Designing a minibinder against a DUF4411 domain-containing protein

The target was a DUF4411 domain-containing protein from Pseudomonadota.

Target sequence: MPDRMRYLFDSDVLISSARLHYSQNYCQIFWDWLVAGHEAGLFFSIDKVKNELVNGLEDNLSKWVQSPKVNNFFQPSLPSLAQWRNLSIMANDPEKSYKESAKNKFLDVERADAWLIAYAAHSGNFLIVTNEVSRPESKSDIKLPDAASWLNVKTVKLYDLLHKYAVDNFTLSHNGFGIGDKVAGSDSPNLFL

Starting binder sequence: DDASGAAAYELLDHFADPDARREYEPSPAQREAYREFKRRNGGRRPSARAARQFFQLVFVRNL

This is the structural model for those sequences.
């Protein structure tokens, strides 16, 4: 059996990457890297994430998630239904004391978070890539890292994943600003790094 | 036919399929709840809202 850890991307990480940090307009290499990591057997997500991205987005991300390059990136999650039910039992544990609204949101069958955890637990050897922050004392919101811990599923931040791989995976260049070729003579020291 | 009900319809199809995959077997209580749900819908295709409510009842209430 392969012992290699794999990475399972949540919806919010993909959305924030597209909208804020790694827009395809200036950072196509990030999206190419996701595809390369998938082709290497490292990067995945699930069908419930794809559904959220198609239904909630309009432009380049929706096109990317529907492209042939990522056909198998979004795995079917239905085989993990037994683990999804285990999450529902654990969320309903009276000792956890969650509000009904928190449980209804987390256990909405169309929402991807519980399915991501169930898929990771069912398949084994997955870390969930999420920027959600643990809030174990909250009764009004069930956070993904907290629920993942119920099934011994670990999470990592996207930032940590980039730091792990950026040294050897990314090659970047830039074209300069094109403002002008001539720079006035300067005695400015080259003390800056 | 509601796009927001895709997962709920997938699960209903799983319950209706006699050759469904064996990774999850519905309990006798879940099967009875499904038969009652189907009977109340009169053999019509349930709305996405009704399908989501059925699975919320079964899985949030842990039938």
């Amino acid at each position: 059996m392969p012992d290699r850890m794999r990475y399972l991307f949540d919806s919010d990480v993909l959305i924030s990457s597209a909208r804020l940090h790694y827009s395809q307009n200036y950072c196509q290499i990030f999206w190419d890297w996701l595809v390369a990591g998938h082709e290497a057997g490292l990067f995945f997500s699930i069908d419930k994430v794809k559904n959220e991205l198609v239904n909630g987005l309009e432009d380049n991300l929706s096109k990317w998630v529907q492209s042939p390059k990522v056909n198998n990136f979004f795995q079917p999650s239905l085989p993990s239904l037994a683990q999804w039910r285990n999450l529902s039992i654990m969320a309903n544990d009276p000792e956890k004391s969650y509000k009904e609204s928190a449980k209804n949101k987390f256990l909405d069958v169309e929402r991807a978070d519980a399915w991501l955890i169930a898929y990771a637990a069912h398949s084994g050897n997955f870390l969930i890539v999420t920027n959600e922050v643990s809030r174990p004392e909250s009764k009004s919101d069930i956070k993904l890292p907290d629920a993942a811990s119920w099934l011994n599923v670990k999470t990592v931040k996207l930032y940590d994943l980039l730091h792990k791989y950026a040294v050897d995976n990314f090659t970047l260049s830039h074209n300069g600003f094109g403002i002008g070729d001539k720079v006035a003579g300067s005695d400015s020291p080259n003390l800056f790094l | 036919d509601d796009a927001s009900g895709a997962a709920a319809y997938e699960l209903l199809d799983h319950f209706a399929d006699p050759d469904a995959r064996r990774e999850y077997e519905p309990s006798p209580a879940q099967r009875e709840a499904y038969r009652e749900f189907k009977r109340r819908n009169g053999g019509r295709r349930p709305s996405a809202r009704a399908a989501r409510q059925f699975f919320q009842l079964v899985f949030v209430r842990n039938l």

All structures and outcomes here were computed predictions, and none was measured in an experiment.

1. P26D replaced a binder loop proline that had no lasting contact with the target. Predicted binding was improved, and the variant became the running best. Asp26 formed a salt bridge with target Arg85, and this charge pairing probably explained the gain. Elsewhere in the binder, Phe15 met target Leu81, Tyr24 hydrogen-bonded to the backbone of target Ala82, and Glu23 left target Pro79.

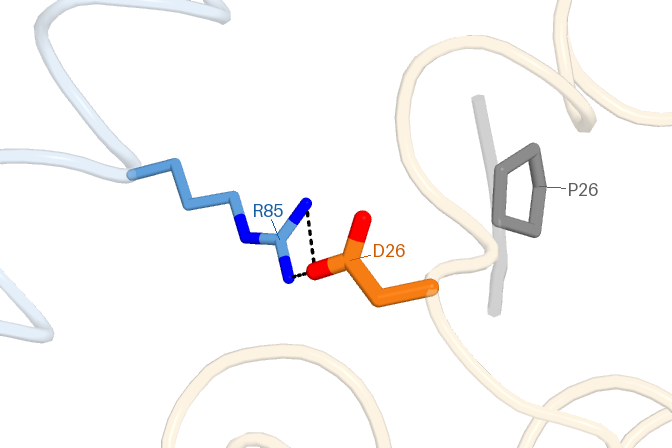
P26D, with the old binder laid onto the new pose, the old side chain gray, the new one orange and target Arg85 blue. These views use one predicted model apiece and draw its polar contacts as dashes; only those that persist from model to model count as bonds in the text.

2. F59W enlarged Phe59 in binder helix 4, which lay against target Trp84 and made a backbone hydrogen bond to Ser88. The mutation was predicted to be tolerated, with no real gain, so the running best stood. Trp59 held no consistent target contact, and the contacts did not explain why that cost so little.

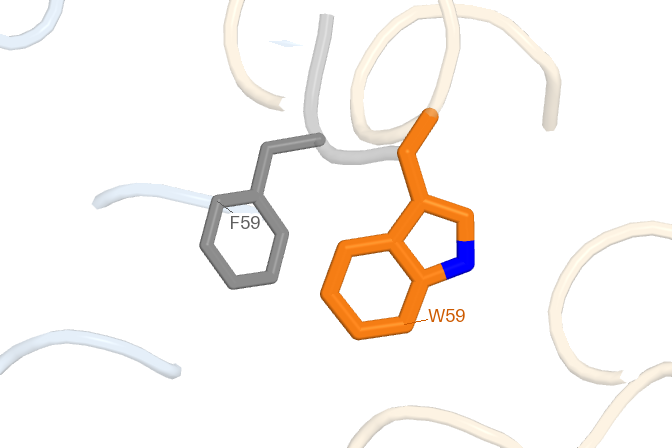
F59W, with the old binder laid onto the new pose and no target residue near enough to draw.

3. Y24F+Q56R changed binder helices 2 and 4. Tyr24 had rested on target Leu81, Ala82 and Arg85 and hydrogen-bonded to the Ala82 backbone, while Gln56 had bonded to the backbone of target Asn104. The pair scored above the running best and was kept. Both hydrogen bonds disappeared, as did the one from binder Phe59 to target Ser88. Phe24 only grazed Arg85, and Arg56 lay against Asn104. New contacts may have compensated: binder Gln30 hydrogen-bonded to target Arg85, and binder Phe55 and Val60 reached target Val109 and Lys103, respectively. Neither mutation could be credited alone.

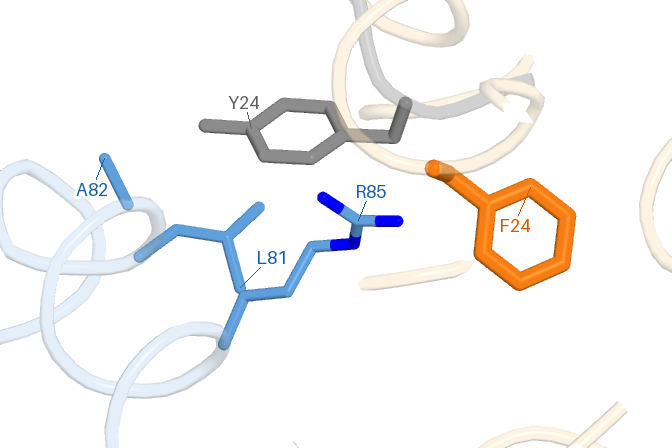
Y24F beside target Leu81, Ala82 and Arg85.

4. E25F replaced a binder loop glutamate that did not regularly touch the target. The result was a predicted gain, and the mutation was carried forward. Phe25 made no lasting contact either, but its neighbor Phe24 now settled against target Arg85. The benefit may therefore have been indirect, through a change in how the loop positioned that ring.

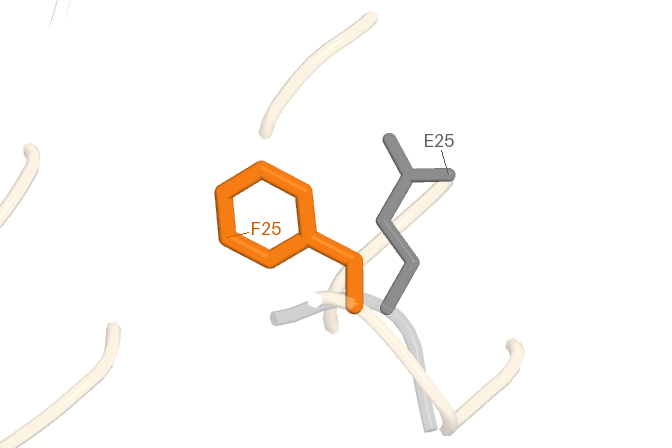
E25F, with no target residue near enough to draw.

5. G5E added an acidic side chain at binder Gly5, a loop residue that brushed target Glu110. Predicted binding was reduced, and the variant was dropped. Glu5 also only brushed Glu110. Repulsion between the carboxylates, or the loss of glycine's backbone freedom just before helix 1, could have been responsible.

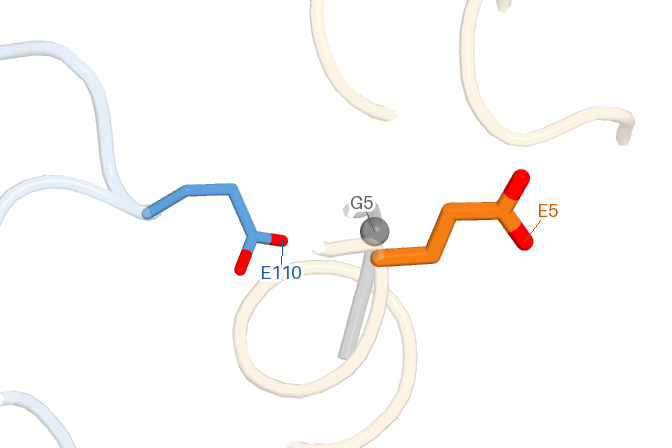
G5E beside target Glu110.

6. E10W+V60I altered binder helices 1 and 4. Glu10 had formed a salt bridge with target Lys48 and touched Leu78, while lying near the like-charged Asp47. Binder Val60 had nestled against target Lys103, Asn104 and Leu107. The variant scored far below the running best and was discarded. It could not be placed reliably on the target, so no new contacts could be read. Losing the salt bridge was a plausible cause, although the larger side chain at position 60 may have contributed.

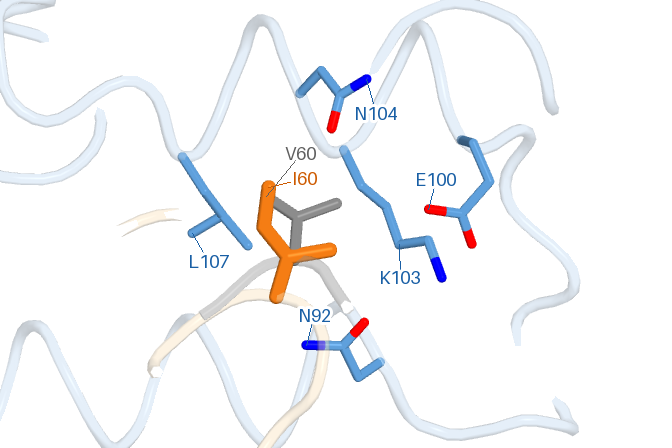
V60I among target Asn92, Glu100, Lys103, Asn104 and Leu107.

7. H14Y exchanged the ring of His14 in binder helix 1, which leaned on target Leu78. Predicted binding was essentially unchanged, and the running best kept its histidine. Tyr14 reached target Leu81 as well as Leu78, while binder Phe59 lost contact with target Val109, so the two effects may have cancelled.

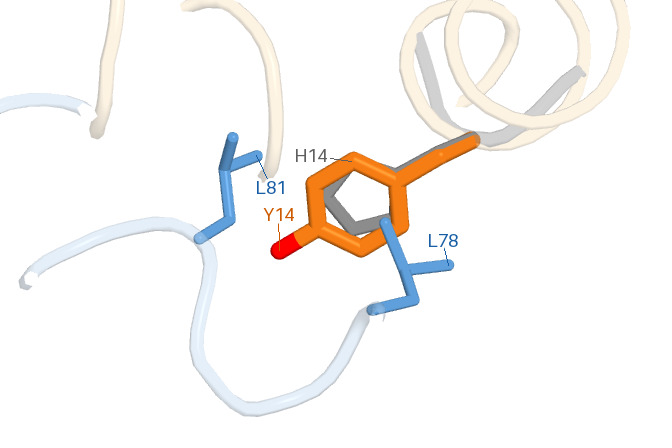
H14Y beside target Leu78 and Leu81.

8. F24K put a positive charge at binder Phe24, which covered target Leu81 and Arg85 and made a backbone hydrogen bond to the latter. A large predicted loss followed, and the phenylalanine stayed. Lys24 found no stable partner. Binder Arg52 also lost its salt bridge to target Asp108, and binder Phe59 shifted from target Val109 to Arg85. Lysine probably suited this patch poorly because it offered the leucine no broad nonpolar face and brought a like charge toward the arginine.

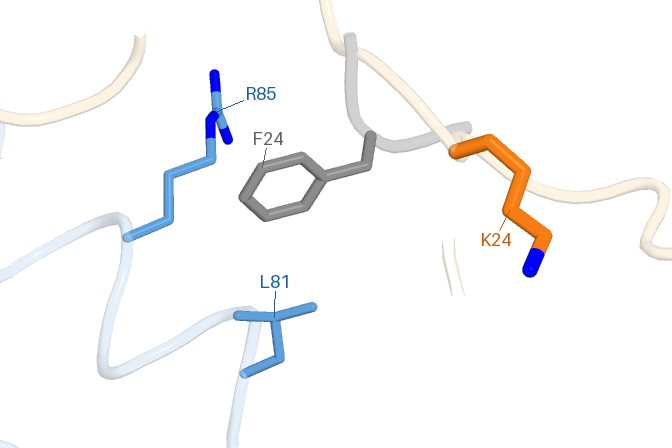
F24K beside target Leu81 and Arg85.

9. D17S+F55L changed binder Asp17, a loop residue without a regular target contact, and Phe55 in helix 4, which sat against target Val109. The pair was predicted to be severely damaging and was not kept. No dependable bound arrangement emerged. Leucine may have been too small to fill the ring's place, or Asp17 may have supported the binder's own fold; the variant did not separate these possibilities.

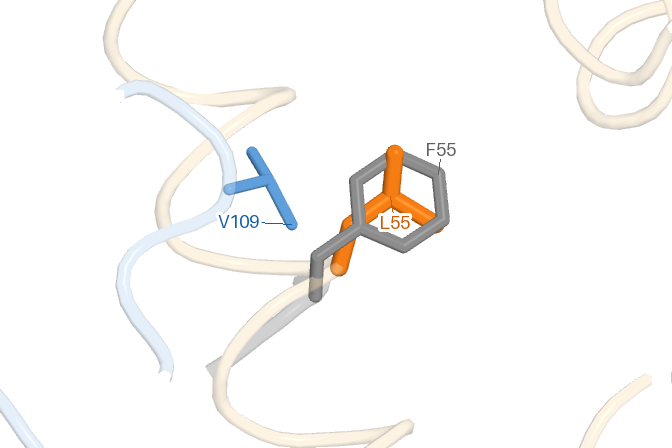
F55L near target Val109, with the variant laid onto the earlier design's pose.

10. E10K+R52E reversed two binder charges. Glu10 had paired with target Lys48, and Arg52 in helix 4 had paired with target Asp108 while lying against Glu110. Predicted binding was sharply reduced, leaving the running best in place. The modelled position of the binder became uncertain. Each reversal would have turned a salt bridge into a repulsion, which likely outweighed any attraction between Lys10 and target Asp47.

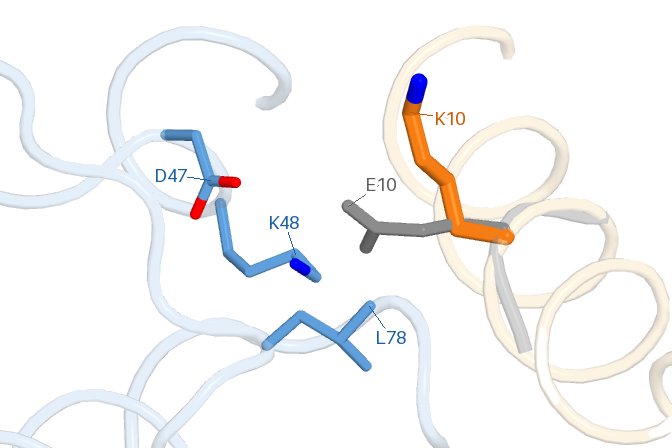
E10K near target Asp47, Lys48 and Leu78, with the variant laid onto the earlier design's pose.

11. E10P+F55H replaced binder Glu10, the partner of target Lys48, and binder Phe55, the ring on target Val109. This variant was far inferior by the score and was set aside. Its complex was too uncertain to interpret. Proline could have distorted helix 1 as well as removing the salt bridge, and the more polar histidine may have been a poor match for valine.

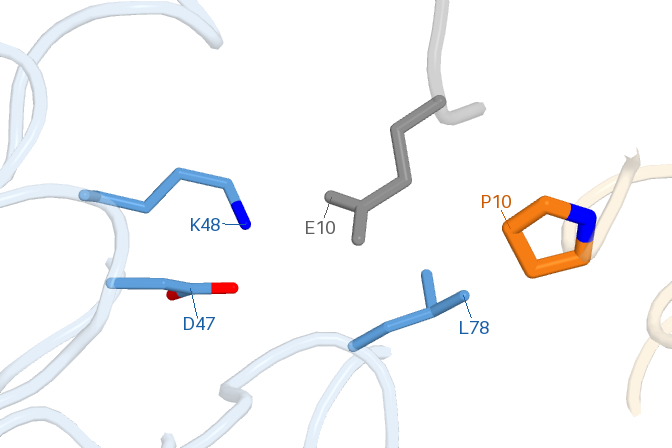
E10P near target Asp47, Lys48 and Leu78, with the variant overlaid on the earlier design's pose.

12. A7I+V60I enlarged two small binder side chains. Ala7 in helix 1 had fitted against target Lys48, Val109 and Glu110, with a backbone hydrogen bond to Glu110, and Val60 had touched target Lys103, Asn104 and Leu107. The predicted loss was large, and neither mutation was retained. Yet both isoleucines preserved those contacts, Ile7 also reached target Trp115, and binder Arg56 gained a hydrogen bond to Asn104. The contacts did not account for the result, though crowding at either site was possible.

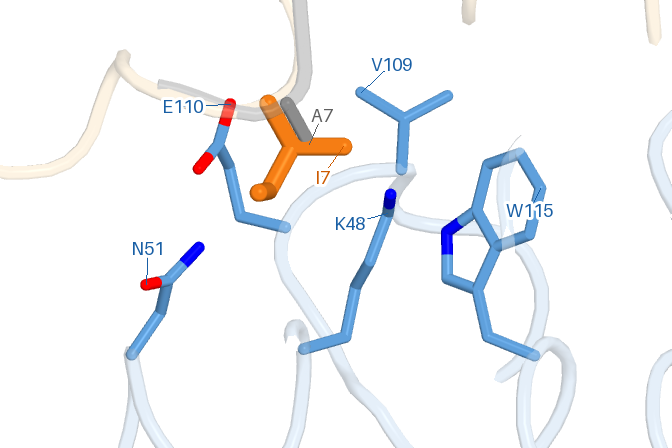
A7I among target Lys48, Asn51, Val109, Glu110 and Trp115.

13. A3G+H14Y trimmed binder Ala3, a loop residue that skimmed target Asn55, and again replaced binder His14 on target Leu78. The combination was predicted to be advantageous and became the running best. Gly3 had no persistent contact, while Tyr14 spanned target Leu78 and Leu81. Binder Phe24 added target Ala82, Phe59 moved from target Val109 to Arg85, and Val60 gained a backbone hydrogen bond to target Asn92. Since H14Y alone had been neutral, A3G apparently made the difference, by itself or together with the tyrosine, perhaps by loosening the N-terminal loop.

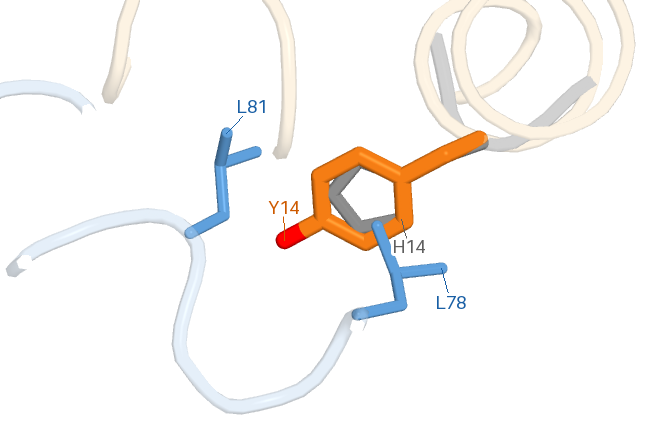
H14Y in the double variant, beside target Leu78 and Leu81.

14. L11F introduced a ring at Leu11 in binder helix 1, which was tucked among target Leu81, Val109 and Trp115. It scored far below the running best, so the leucine remained. Phe11 touched only Leu81. Binder Ala7 picked up target Val109, while binder Arg56 came away from target Asn104. The rigid, flat ring probably could not fit the hydrophobic hollow that the branched leucine had occupied.

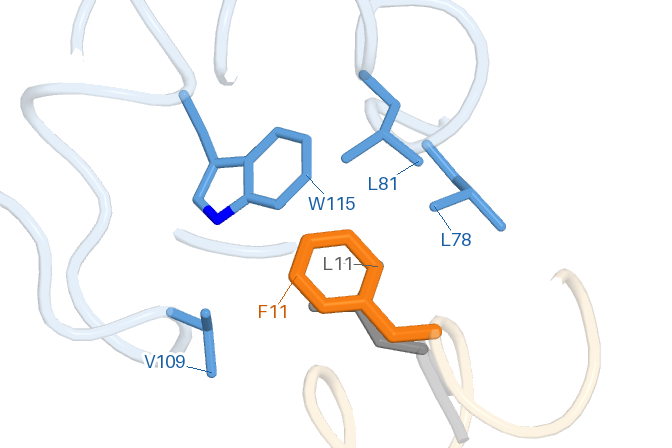
L11F among target Leu78, Leu81, Val109 and Trp115.

15. A29K lengthened Ala29 in binder helix 3, which had no sustained contact with the target. The variant scored about level with the running best and was not adopted. Lys29 did not engage the target either, presumably because it faced solvent.

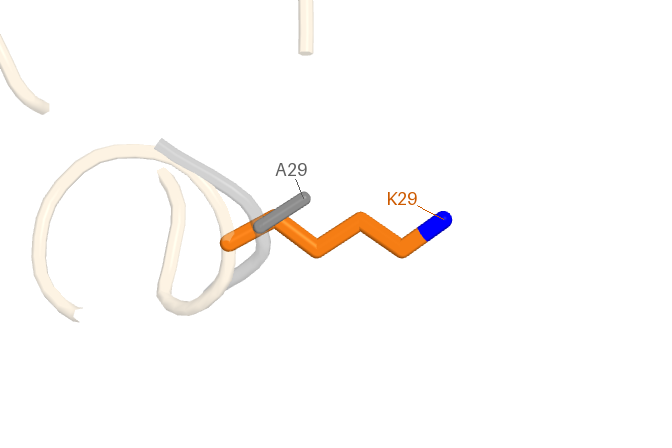
A29K, with no target residue near enough to draw.

The overall best was variant 13, carrying A3G+H14Y+Y24F+E25F+P26D+Q56R. It was far superior to the starting design by the score, and its interface was predicted with confidence.

Final binder sequence: DDGSGAAAYELLDYFADPDARREFFDSPAQREAYREFKRRNGGRRPSARAARQFFRLVFVRNL

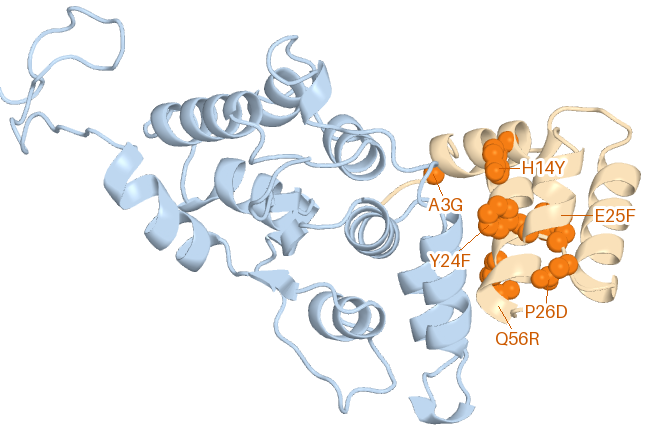
The whole final complex, with the target pale blue, the binder pale orange and the side chains that differ from the start as orange spheres.

The predictions favored a binder that covered the target's hydrophobic Leu78, Leu81, Val109 and Trp115 with well-fitted side chains: leucine at binder position 11, histidine or tyrosine at 14, and phenylalanine at 15, 24 and 55. Binder Phe59 lay on target Trp84 and Arg85, with tryptophan tolerated at that position. The small binder residues Ala7 and Val60 sat by target Glu110 and Leu107, respectively. Complementary charges completed the interface, with binder Glu10, Asp26 and Arg52 paired to target Lys48, Arg85 and Asp108. Binder Gly3 and Phe25 seemed to help indirectly.

The predictions disfavored phenylalanine at binder position 11, lysine at 24 and glutamate at 5. They also argued against replacing Glu10 or Phe55, reversing the charge of Arg52, or enlarging Ala7 and Val60, although those mutations appeared only in pairs and their individual costs remained unknown.